The binder covers a surface of the PTS sugar transporter subunit IIBC from Schaalia where a helix lies beside glutamate-rich strands and their neighbouring loops. The target sequence may represent one domain of the protein, and the binder is an antibody Fv. All structures and binding outcomes here are computed predictions, not measurements.

Target: MEKEIAQALVDGLGGASNIAEIESCMVRIRVEVHNPLKVNDDALRVGPVIALVRVDEVIQIVAGEASEELAAHMLQLCKAQEENLSSVTAPRHAS

Starting binder: VH: EVQLVQSGAEVKKPGSSVKVSCKASGYSLNSFKFNWVRQAPGQGLEWMGEIYRNYDFTFYAQKFQGRVTITADKSTSTAYMELSSLRSEDTAVYYCARTSDDRGLRRNIYYWGQGTTVTVSS VL: DIQMTQSPSSLSASVGDRVTITCRISENIYNYRAWYQQKPGKAPKLLIYAADNLADGVPSRFSGSGSGTDFTLTISSLQPEDFATYYCQHRGFFRRTFGQGTKLEIK

Folding the sequences together gives this model.
């Protein structure tokens, strides 16, 4: 449930590749995006989200007590997509 | 005022591991994110990774994936970087660093520790 | 991964000269670009962030600019204390990349 909401938030922000930063602070999820034109405000009004505050590339998602857990799930989704895009692993040592 | 104080210099043998600590003091909205950057003698800066301490999530440079572990202890405001299977080319100064907590768009590394010299020699 | 090329790798100039250092990135959709100064034996210091904003305490002779895949650091009138190595930096998709550095020598 929280993972499905987190996925919807990532998609509404233009996908993980459009997200530059995610933090939570108290009752808000603060997101920086690369291209604010890819953000779909209506798609962000899901689950516990009660308000959005946008200034340029900064989107603050007011999700109350759910903010920290949702931010954590959103970061996990971004990390998973980053790993898929980066299929080459660090060089291995030949011993 | 934010300050980052790192553990002291280390001399290590090839094949061993090193763990460098970085203690933060001072308040910051970004107090939960630590970066590690190294610099070999006469070489440029290499970003190694970043931890989101509040969530224990890490992002590593591909070069170090599998050998580096970045952790943090929220109760002591201390981050750690451990590098395993050390080789002579790992001889470097290792910096911990944190991003600015300034509002708006300033999300760049701003606070730097003093650096920790790690020498790998047989 | 983002490919980042910094030029020149070294530069020698006189006090009062105008100096320009350039970085090129392989992709322009990740917009966190910065410049760092590092003096021998010291940690790096942030000079320019978000392509063209001066960090606190940085002299006004430093400026940044950039469009698309290229961005530059300019020192309008070189001073003796500007002897240092300069690094560009880009951040996107949760990873950071530094340029290889430009060593600036004052003659």
């Amino acid at each position: 449930m929280e993972k499905e909401i987190a996925q919807a938030l990532v998609d509404g922000l233009g996908g993980a590749s459009n997200i530059a930063e995610i933090e939570s602070c108290m009752v808000r999820i603060r997101v920086e995006v690369h291209n604010p034109l890819k953000v779909n405000d209506d798609a962000l009004r899901v689950g516990p989200v009660i308000a959005l505050v946008r200034v340029d590339e900064v989107i603050q998602i007011v999700a109350g007590e759910a903010s920290e857990e949702l931010a954590a799930h959103m970061l996990q989704l971004c990390k998973a997509q980053e790993e898929n895009l980066s299929s080459v692993t660090a060089p291995r040592h030949a011993s | 005022e934010v300050q980052l104080v790192q553990s002291g210099a280390e001399v290590k043998k090839p094949g061993s591991s090193v763990k460098v600590s970085c203690k933060a003091s001072g308040y910051s909205l970004n107090s939960f994110k630590f970066n590690w950057v190294r610099q070999a003698p006469g070489q440029g800066l290499e970003w190694m990774g970043e931890i989101y301490r509040n969530y224990d999530f890490t992002f590593y440079a591909q070069k170090f994936q599998g050998r580096v572990t970045i952790t943090a202890d929220k109760s002591t405001s201390t981050a750690y970087m451990e590098l395993s299977s050390l080789r002579s080319e790992d001889t470097a100064v290792y910096y911990c660093a944190r991003t600015s907590d300034d509002r708006g768009l300033r999300r760049n590394i701003y606070y730097w520790g003093q650096g920790t010299t790690v020498t790998v020699s047989s | 991964d983002i490919q980042m090329t910094q030029s020149p790798s070294s530069l020698s100039a006189s006090v009062g000269d105008r100096v320009t250092i350039t970085c090129r990135i392989s992709e322009n959709i990740y917009n966190y670009r910065a410049w760092y100064q590092q003096k021998p034996g010291k940690a790096p210091k942030l000079l320019i962030y978000a392509a063209d904003n001066l960090a606190d305490g940085v002299p006004s002779r430093f400026s940044g600019s950039g469009s698309g895949t290229d961005f530059t650091l300019t020192i309008s009138s070189l001073q003796p204390e500007d002897f240092a190595t300069y690094y560009c930096q880009h951040r996107g998709f949760f990873r950071r990349t530094f340029g290889q550095g430009t060593k600036l020598e004052i003659k």

Binder residues are marked HC (heavy chain) or LC (light chain) and numbered sequentially along each chain. Unmarked residues belong to the target. Each candidate is compared with the parent sequence, meaning the best design up to that point.

## Candidate 1: HC 52, 55 and 57

Here HC Tyr52 to His, HC Tyr55 to Glu and HC Phe57 to Tyr are examined together. All three original CDR-H2 rings rest on Leu75, while HC Tyr52 also hydrogen-bonds to Glu21 and HC Tyr55 to Ser24. Predicted binding is diminished, and no reliable pose emerges. Placing a carboxylate near Glu68 and Leu75 may be costly, but no single swap can be blamed.

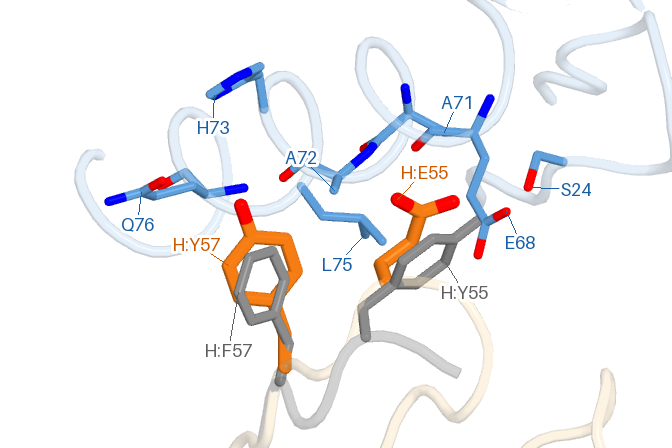
HC Tyr55 to Glu and HC Phe57 to Tyr are laid onto the parent pose near Ser24, Glu68, Leu75 and Gln76, with old side chains gray, new ones orange and target residues blue. Each close-up shows one of several predicted models, with close polar atoms joined by dashes; only those that persist from model to model count as bonds in the text.

## Candidate 2: HC 52, LC 29 and LC 94

The swaps are HC Tyr52 to Gly, LC Ile29 to Val and LC Phe94 to Leu. HC Tyr52 meets Glu21 and Leu75, LC Ile29 has no stable contact, and LC Phe94 lies against Ala20, Leu75 and Cys78. Bearing these substitutions, the binder is predicted to bind less strongly. Its placement is uncertain, plausibly because two rings are lost from the same nonpolar patch.

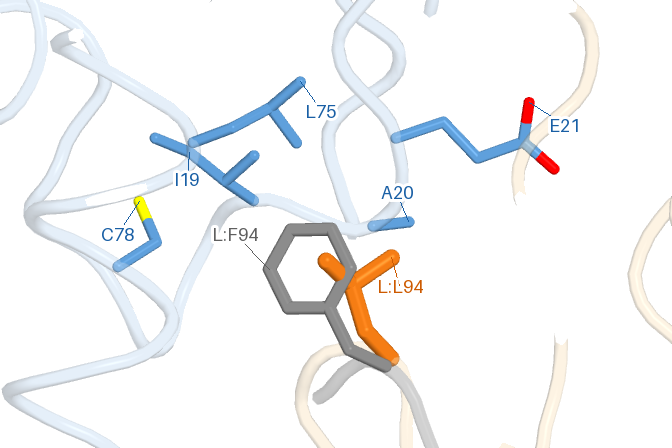
LC Phe94 to Leu is shown with Ala20, Leu75 and Cys78.

## Candidate 3: HC 104

HC Gly104 to Asn changes a CDR-H3 residue with no lasting target contact. In comparison to the parent sequence, the binder shows a predicted loss of affinity. It has no dependable pose, and the contacts offer no explanation. The loop may need a backbone conformation that glycine adopts more easily.

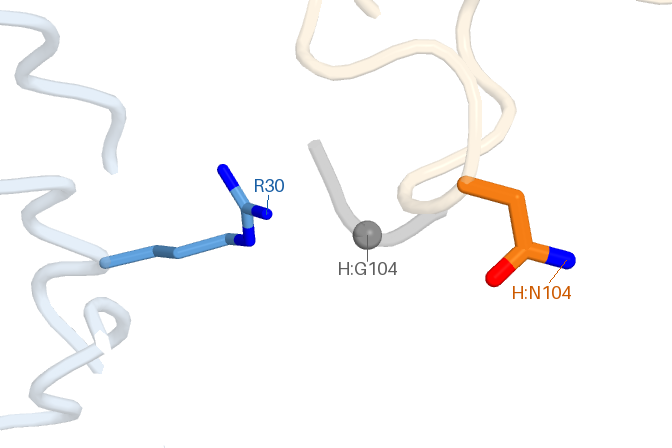
HC Gly104 to Asn is shown with Arg30.

## Candidate 4: HC 33

Here HC Lys33 to Asn is examined, at a CDR-H1 position that forms salt bridges with Glu21 and Glu23. Binding is predicted to weaken, and the complex cannot be modelled with confidence. A short, neutral amide probably cannot replace lysine's reach and charge against the acidic strand.

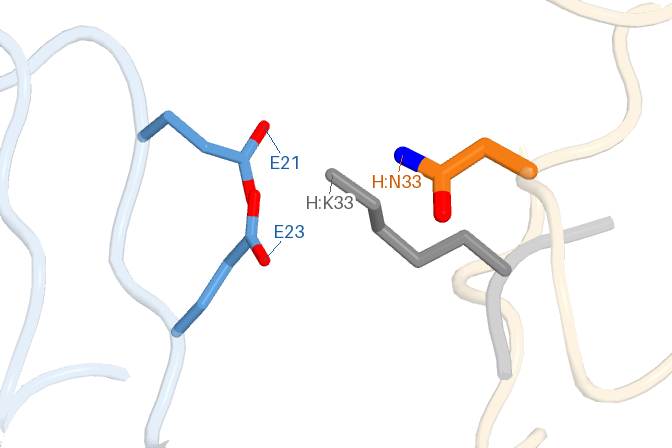
HC Lys33 to Asn is shown with Glu21 and Glu23.

## Candidate 5: HC 54

HC Asn54 to Tyr replaces a residue that only grazes Ser24 and Glu68. Bearing this swap, the binder is expected to bind less strongly. No clear pose results, perhaps because a rigid ring fits poorly at this polar edge.

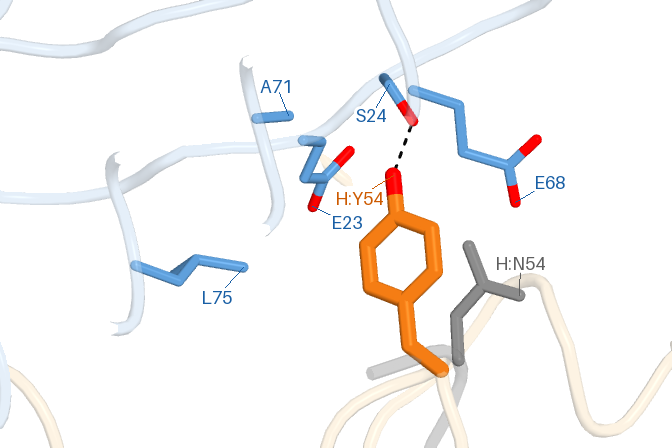
HC Asn54 to Tyr is shown with Ser24, Glu68 and Leu75.

## Candidate 6: LC 93

LC Phe93 to Asn removes a CDR-L3 ring that rests against Ser17, Glu82 and Leu85. Relative to the parent sequence, the binder shows a predicted gain in affinity. The asparagine hydrogen-bonds to His34 and to the backbone of Ala16 and Ser17, suggesting that an amide suits these polar groups better than a phenyl ring. The swap is carried forward.

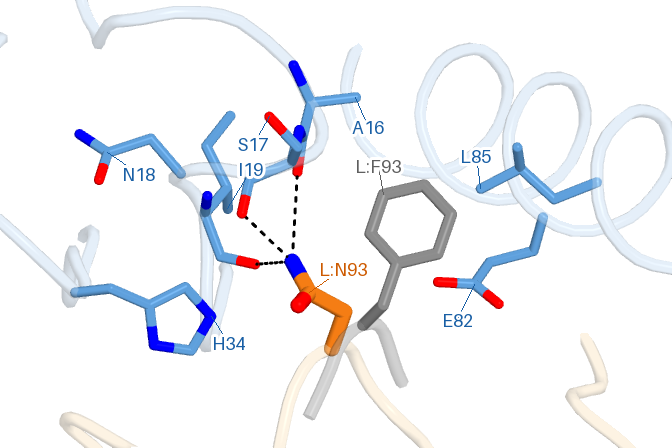
LC Phe93 to Asn is shown with Ala16, Ser17, His34, Glu82 and Leu85.

## Candidate 7: HC 54

Here HC Asn54 to Arg is examined; in the current parent, the asparagine makes no consistent contact. Predicted binding is essentially unaffected. The arginine only brushes Ser24 and Glu68, and its flexibility may explain why it is tolerated where tyrosine is not. The parent sequence stands.

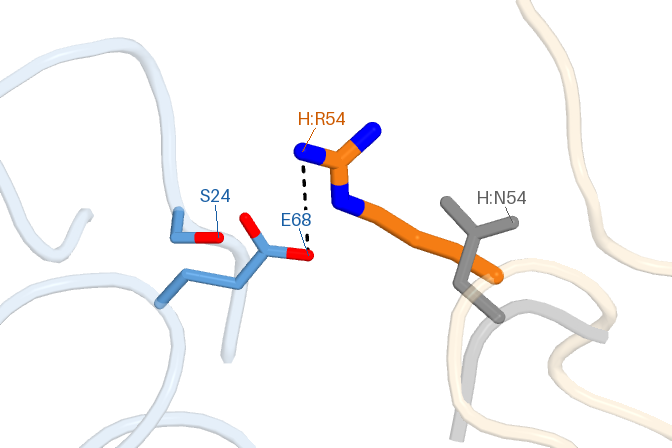
HC Asn54 to Arg is shown with Ser24 and Glu68.

## Candidate 8: HC 57

HC Phe57 to Val shrinks a side chain that lies on Ala72, Leu75 and Gln76 of the helix. Bearing this swap, the binder is predicted to bind much more strongly. Valine contacts Leu75, Gln76 and Lys79, while HC Tyr55 gains packing on Ala71 and HC Phe59 on Leu75. The compact side chain probably lets the neighbouring rings settle against the helix. This candidate becomes the parent sequence.

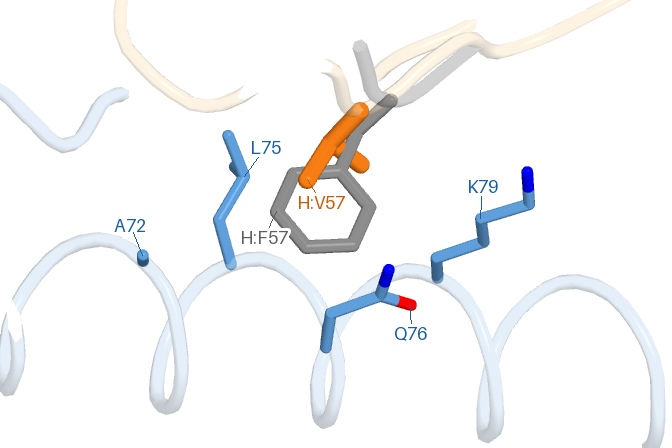
HC Phe57 to Val is shown with Ala72, Leu75, Gln76 and Lys79.

## Candidate 9: HC 59, HC 106 and LC 30

This candidate combines HC Phe59 to Lys, HC Arg106 to Gln and LC Tyr30 to His. HC Phe59 covers Leu75 and Lys79, HC Arg106 pairs with Glu23 beside Arg30, and LC Tyr30 leans on His34. Compared with the parent sequence, it shows a large predicted loss of affinity and has no reliable pose. Lost packing, a lost salt bridge and repulsion from Lys79 could each contribute.

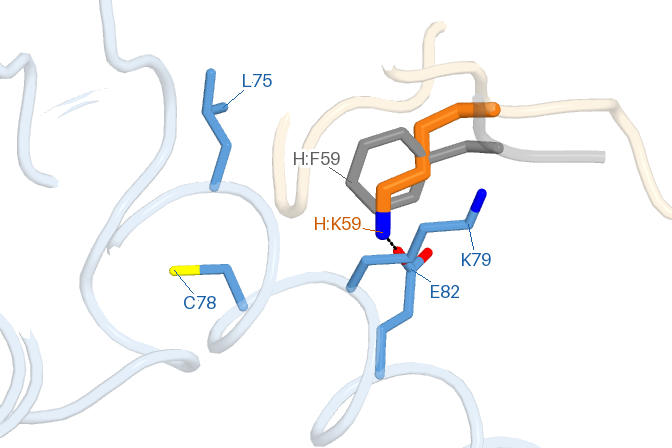
HC Phe59 to Lys is shown with Leu75, Cys78, Lys79 and Glu82.

## Candidate 10: HC 59

Here HC Phe59 to Trp is examined, enlarging the ring that covers Leu75 and Lys79. Predicted binding is greatly diminished. The indole contacts Cys78, Lys79 and Glu82 but not Leu75. HC Tyr55 loses Ala71, HC Val57 loses Lys79, and the CDR-H3 salt bridges rearrange. The extra bulk appears to disturb the fit along the helix.

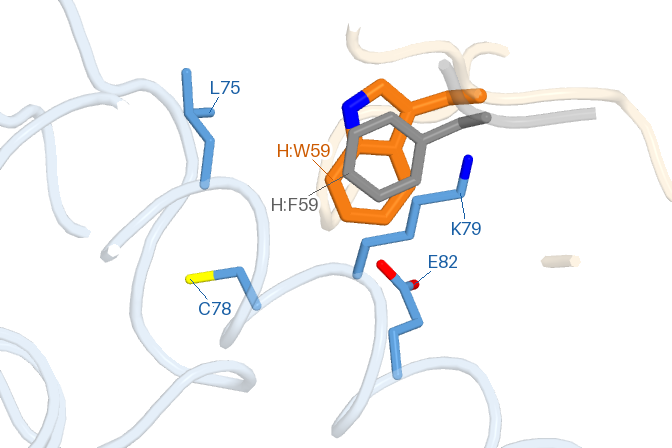
HC Phe59 to Trp is shown with Leu75, Cys78, Lys79 and Glu82.

## Candidate 11: HC 102

HC Asp102 to Asn neutralizes a CDR-H3 residue with no stable target contact. Bearing this swap, the binder has about the same predicted binding strength. The asparagine also stays clear of the target, so the charge here seems to matter little. The swap is not kept.

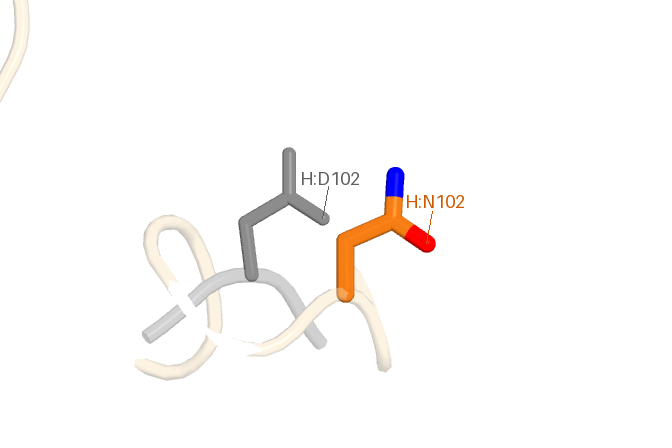
HC Asp102 to Asn is shown, with no target residue close enough to draw.

## Candidate 12: HC 33, 55 and 106

The swaps are HC Lys33 to Ile, HC Tyr55 to Phe and HC Arg106 to Ser. The original residues provide, respectively, a salt bridge to Glu21, hydrogen bonds to Ser24 with packing on the helix, and a salt bridge to Glu23. Against the parent sequence, predicted affinity falls sharply.

The phenylalanine still packs on the helix, but all of those polar bonds disappear. The pose shifts, and LC Arg91 loses its hydrogen bond to the Ala20 backbone. Nonpolar packing alone seems insufficient, although the three effects cannot be separated.

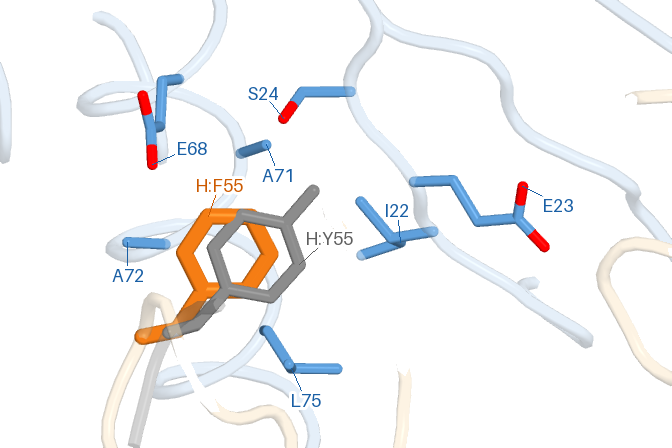
HC Tyr55 to Phe is shown with Ser24, Glu68, Ala71, Ala72 and Leu75.

## Candidate 13: HC 101

Here HC Asp101 to Ser is examined, at another CDR-H3 position without a persistent contact. Modelled binding is virtually unchanged. Serine likewise leaves the target alone, consistent with a position outside the interface, and the parent sequence is retained.

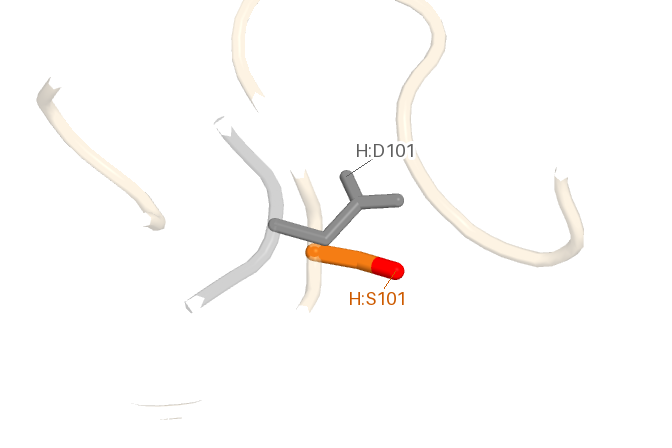
HC Asp101 to Ser is shown, with no target residue near enough to include.

## Candidate 14: HC 31, LC 93 and LC 94

HC Ser31 to Arg accompanies LC Asn93 to Ser and LC Phe94 to Val. In the parent, HC Ser31 grazes Glu23, LC Asn93 hydrogen-bonds to His34 and Glu82, and LC Phe94 packs against Leu75 and Cys78. Bearing these swaps, the binder is predicted to bind far less strongly.

The arginine finds no partner, the serine makes only glancing contacts, and the valine touches Glu82 instead of the nonpolar patch. Contacts from HC Val57, HC Arg106 and LC Tyr30 are also lost. The shorter CDR-L3 side chains may anchor the loop poorly, though neither is tested alone.

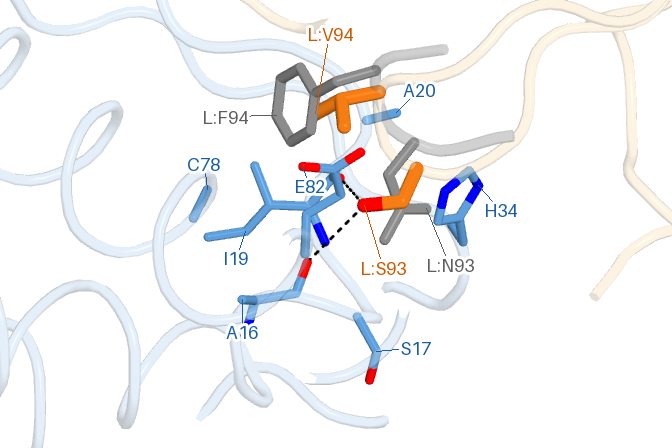
LC Asn93 to Ser and LC Phe94 to Val are shown with Ser17, Ala20, His34, Cys78 and Glu82.

## Candidate 15: HC 54

HC Asn54 to Arg is tested again, now with HC Val57 present and the asparagine just reaching Glu68. In comparison to the parent sequence, the binder shows no appreciable change in predicted affinity. Arginine forms a salt bridge with Glu68 and a hydrogen bond to the Ser24 backbone, but the cost of desolvating and ordering it may offset these. The swap is not adopted here.

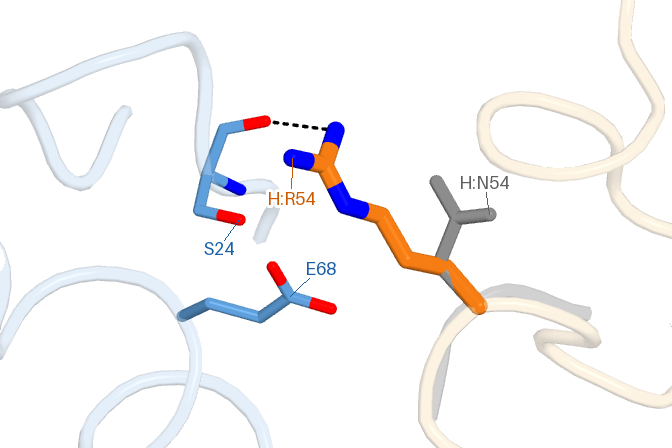
HC Asn54 to Arg is shown beside Ser24 and Glu68.

## Candidate 16: HC 103

Here HC Arg103 to Glu is examined, reversing a charge that sits near the similarly charged Arg30. Predicted binding is largely unaffected. The glutamate pairs with Arg30, but HC Arg106 trades Glu23 for Glu57, HC Arg107 loses its salt bridge to Glu32, and LC Arg91 loses its bond to Ala20. Gains and losses appear to cancel, and the parent sequence stands.

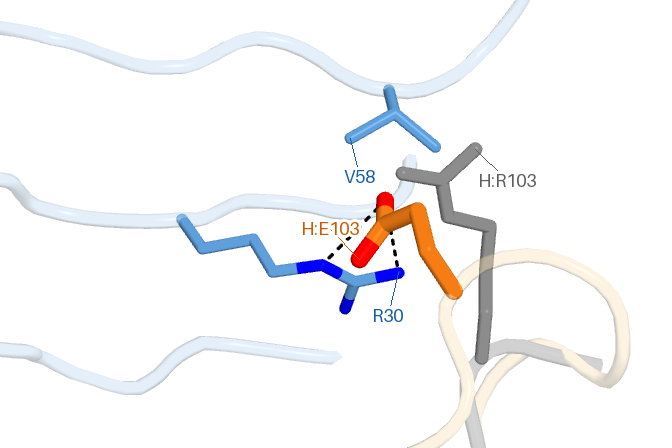
HC Arg103 to Glu is shown with Arg30 and Val58.

## Candidate 17: HC 54, HC 99 and LC 29

HC Asn54 to Arg is combined with HC Thr99 to Ala and LC Ile29 to Val. Of the original residues, only HC Asn54 touches the target, lightly, at Glu68. Bearing these swaps, the binder is predicted to bind more strongly.

HC Arg54 again engages Glu68 and the Ser24 backbone, while HC Arg103 and HC Arg107 take over Glu23 from HC Arg106. Neither smaller residue contacts the target. Since HC Arg54 alone is neutral, they may help by adjusting the loops, but no one swap can be credited. All three are carried forward.

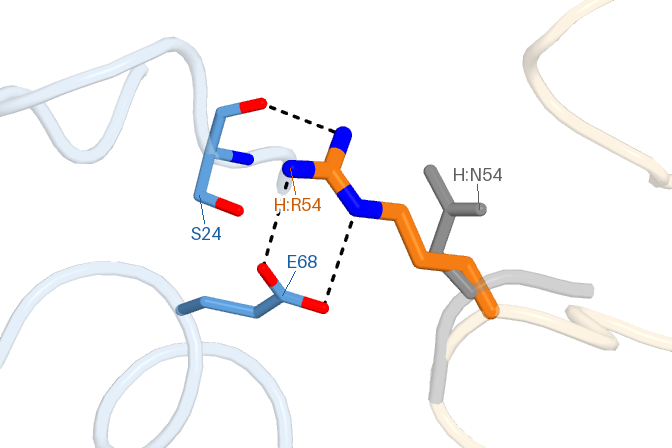
HC Asn54 to Arg is shown near Ser24 and Glu68.

## Candidate 18: HC 58

HC Thr58 to Asp alters a residue whose backbone hydrogen-bonds to Lys79. Relative to the parent sequence, the binder shows a large predicted loss of affinity. The backbone bond persists, a salt bridge to Lys79 forms and HC Arg54 gains a hydrogen bond to Ser24, while LC Asn93 loses its bond to His34. These contacts do not readily explain so large a drop, and threonine stays.

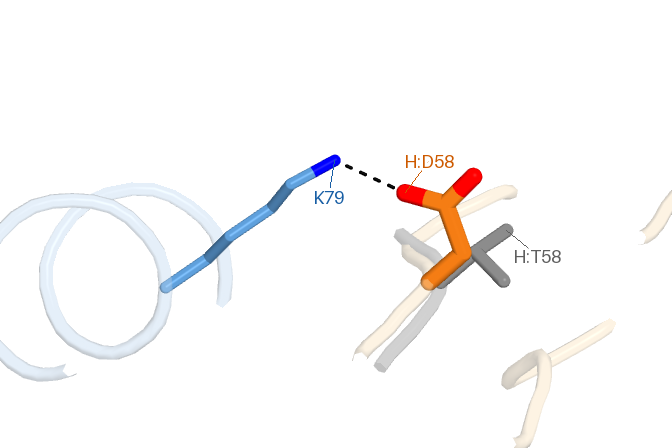
HC Thr58 to Asp is shown with Lys79.

## The resulting design

Candidate 17 is the best overall, with a confidently modelled interface and much stronger predicted binding than the starting binder. It carries HC Asn54 to Arg, HC Phe57 to Val, HC Thr99 to Ala, LC Ile29 to Val and LC Phe93 to Asn.

Final binder: VH: EVQLVQSGAEVKKPGSSVKVSCKASGYSLNSFKFNWVRQAPGQGLEWMGEIYRRYDVTFYAQKFQGRVTITADKSTSTAYMELSSLRSEDTAVYYCARASDDRGLRRNIYYWGQGTTVTVSS VL: DIQMTQSPSSLSASVGDRVTITCRISENVYNYRAWYQQKPGKAPKLLIYAADNLADGVPSRFSGSGSGTDFTLTISSLQPEDFATYYCQHRGNFRRTFGQGTKLEIK

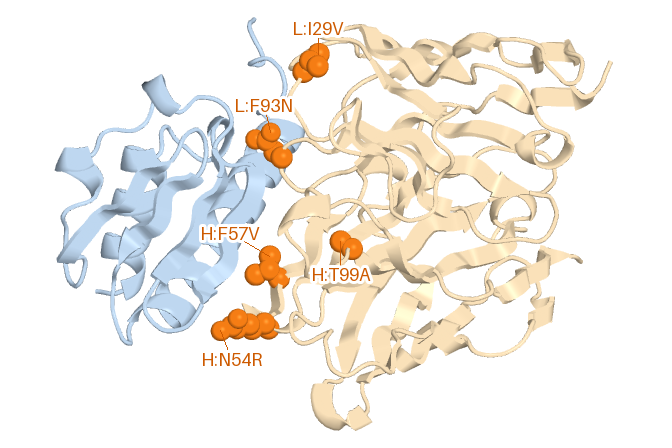
The whole final complex is shown with the target pale blue, the binder pale orange and the side chains that differ from the start as orange spheres.

## What the predictions favor

On the helix around Leu75, the predictions favor closely fitted nonpolar side chains: a compact valine at HC 57 and phenylalanine at HC 59. The rings of HC Tyr52, HC Tyr55 and LC Phe94 complete this patch, and the tyrosines also hydrogen-bond to Glu21 and Ser24. These three are changed only in combinations, so their individual importance is less certain.

The acidic strands call for positive partners, most clearly HC Lys33 at Glu21, supported by LC Arg91 and the CDR-H3 arginines around Glu23 and Glu32. At the edges, asparagine at LC 93 suits His34 and the Ser17 backbone, and HC Arg54 pairs with Glu68, though without a predicted benefit on its own. HC 101 and HC 102 tolerate the neutral residues tried.

The predictions argue against tyrosine at HC 54, tryptophan at HC 59, aspartate at HC 58, asparagine at HC 104 and loss of the HC 33 lysine. On this surface, they reward fit to the helix and well-placed hydrogen bonds more reliably than an added salt bridge.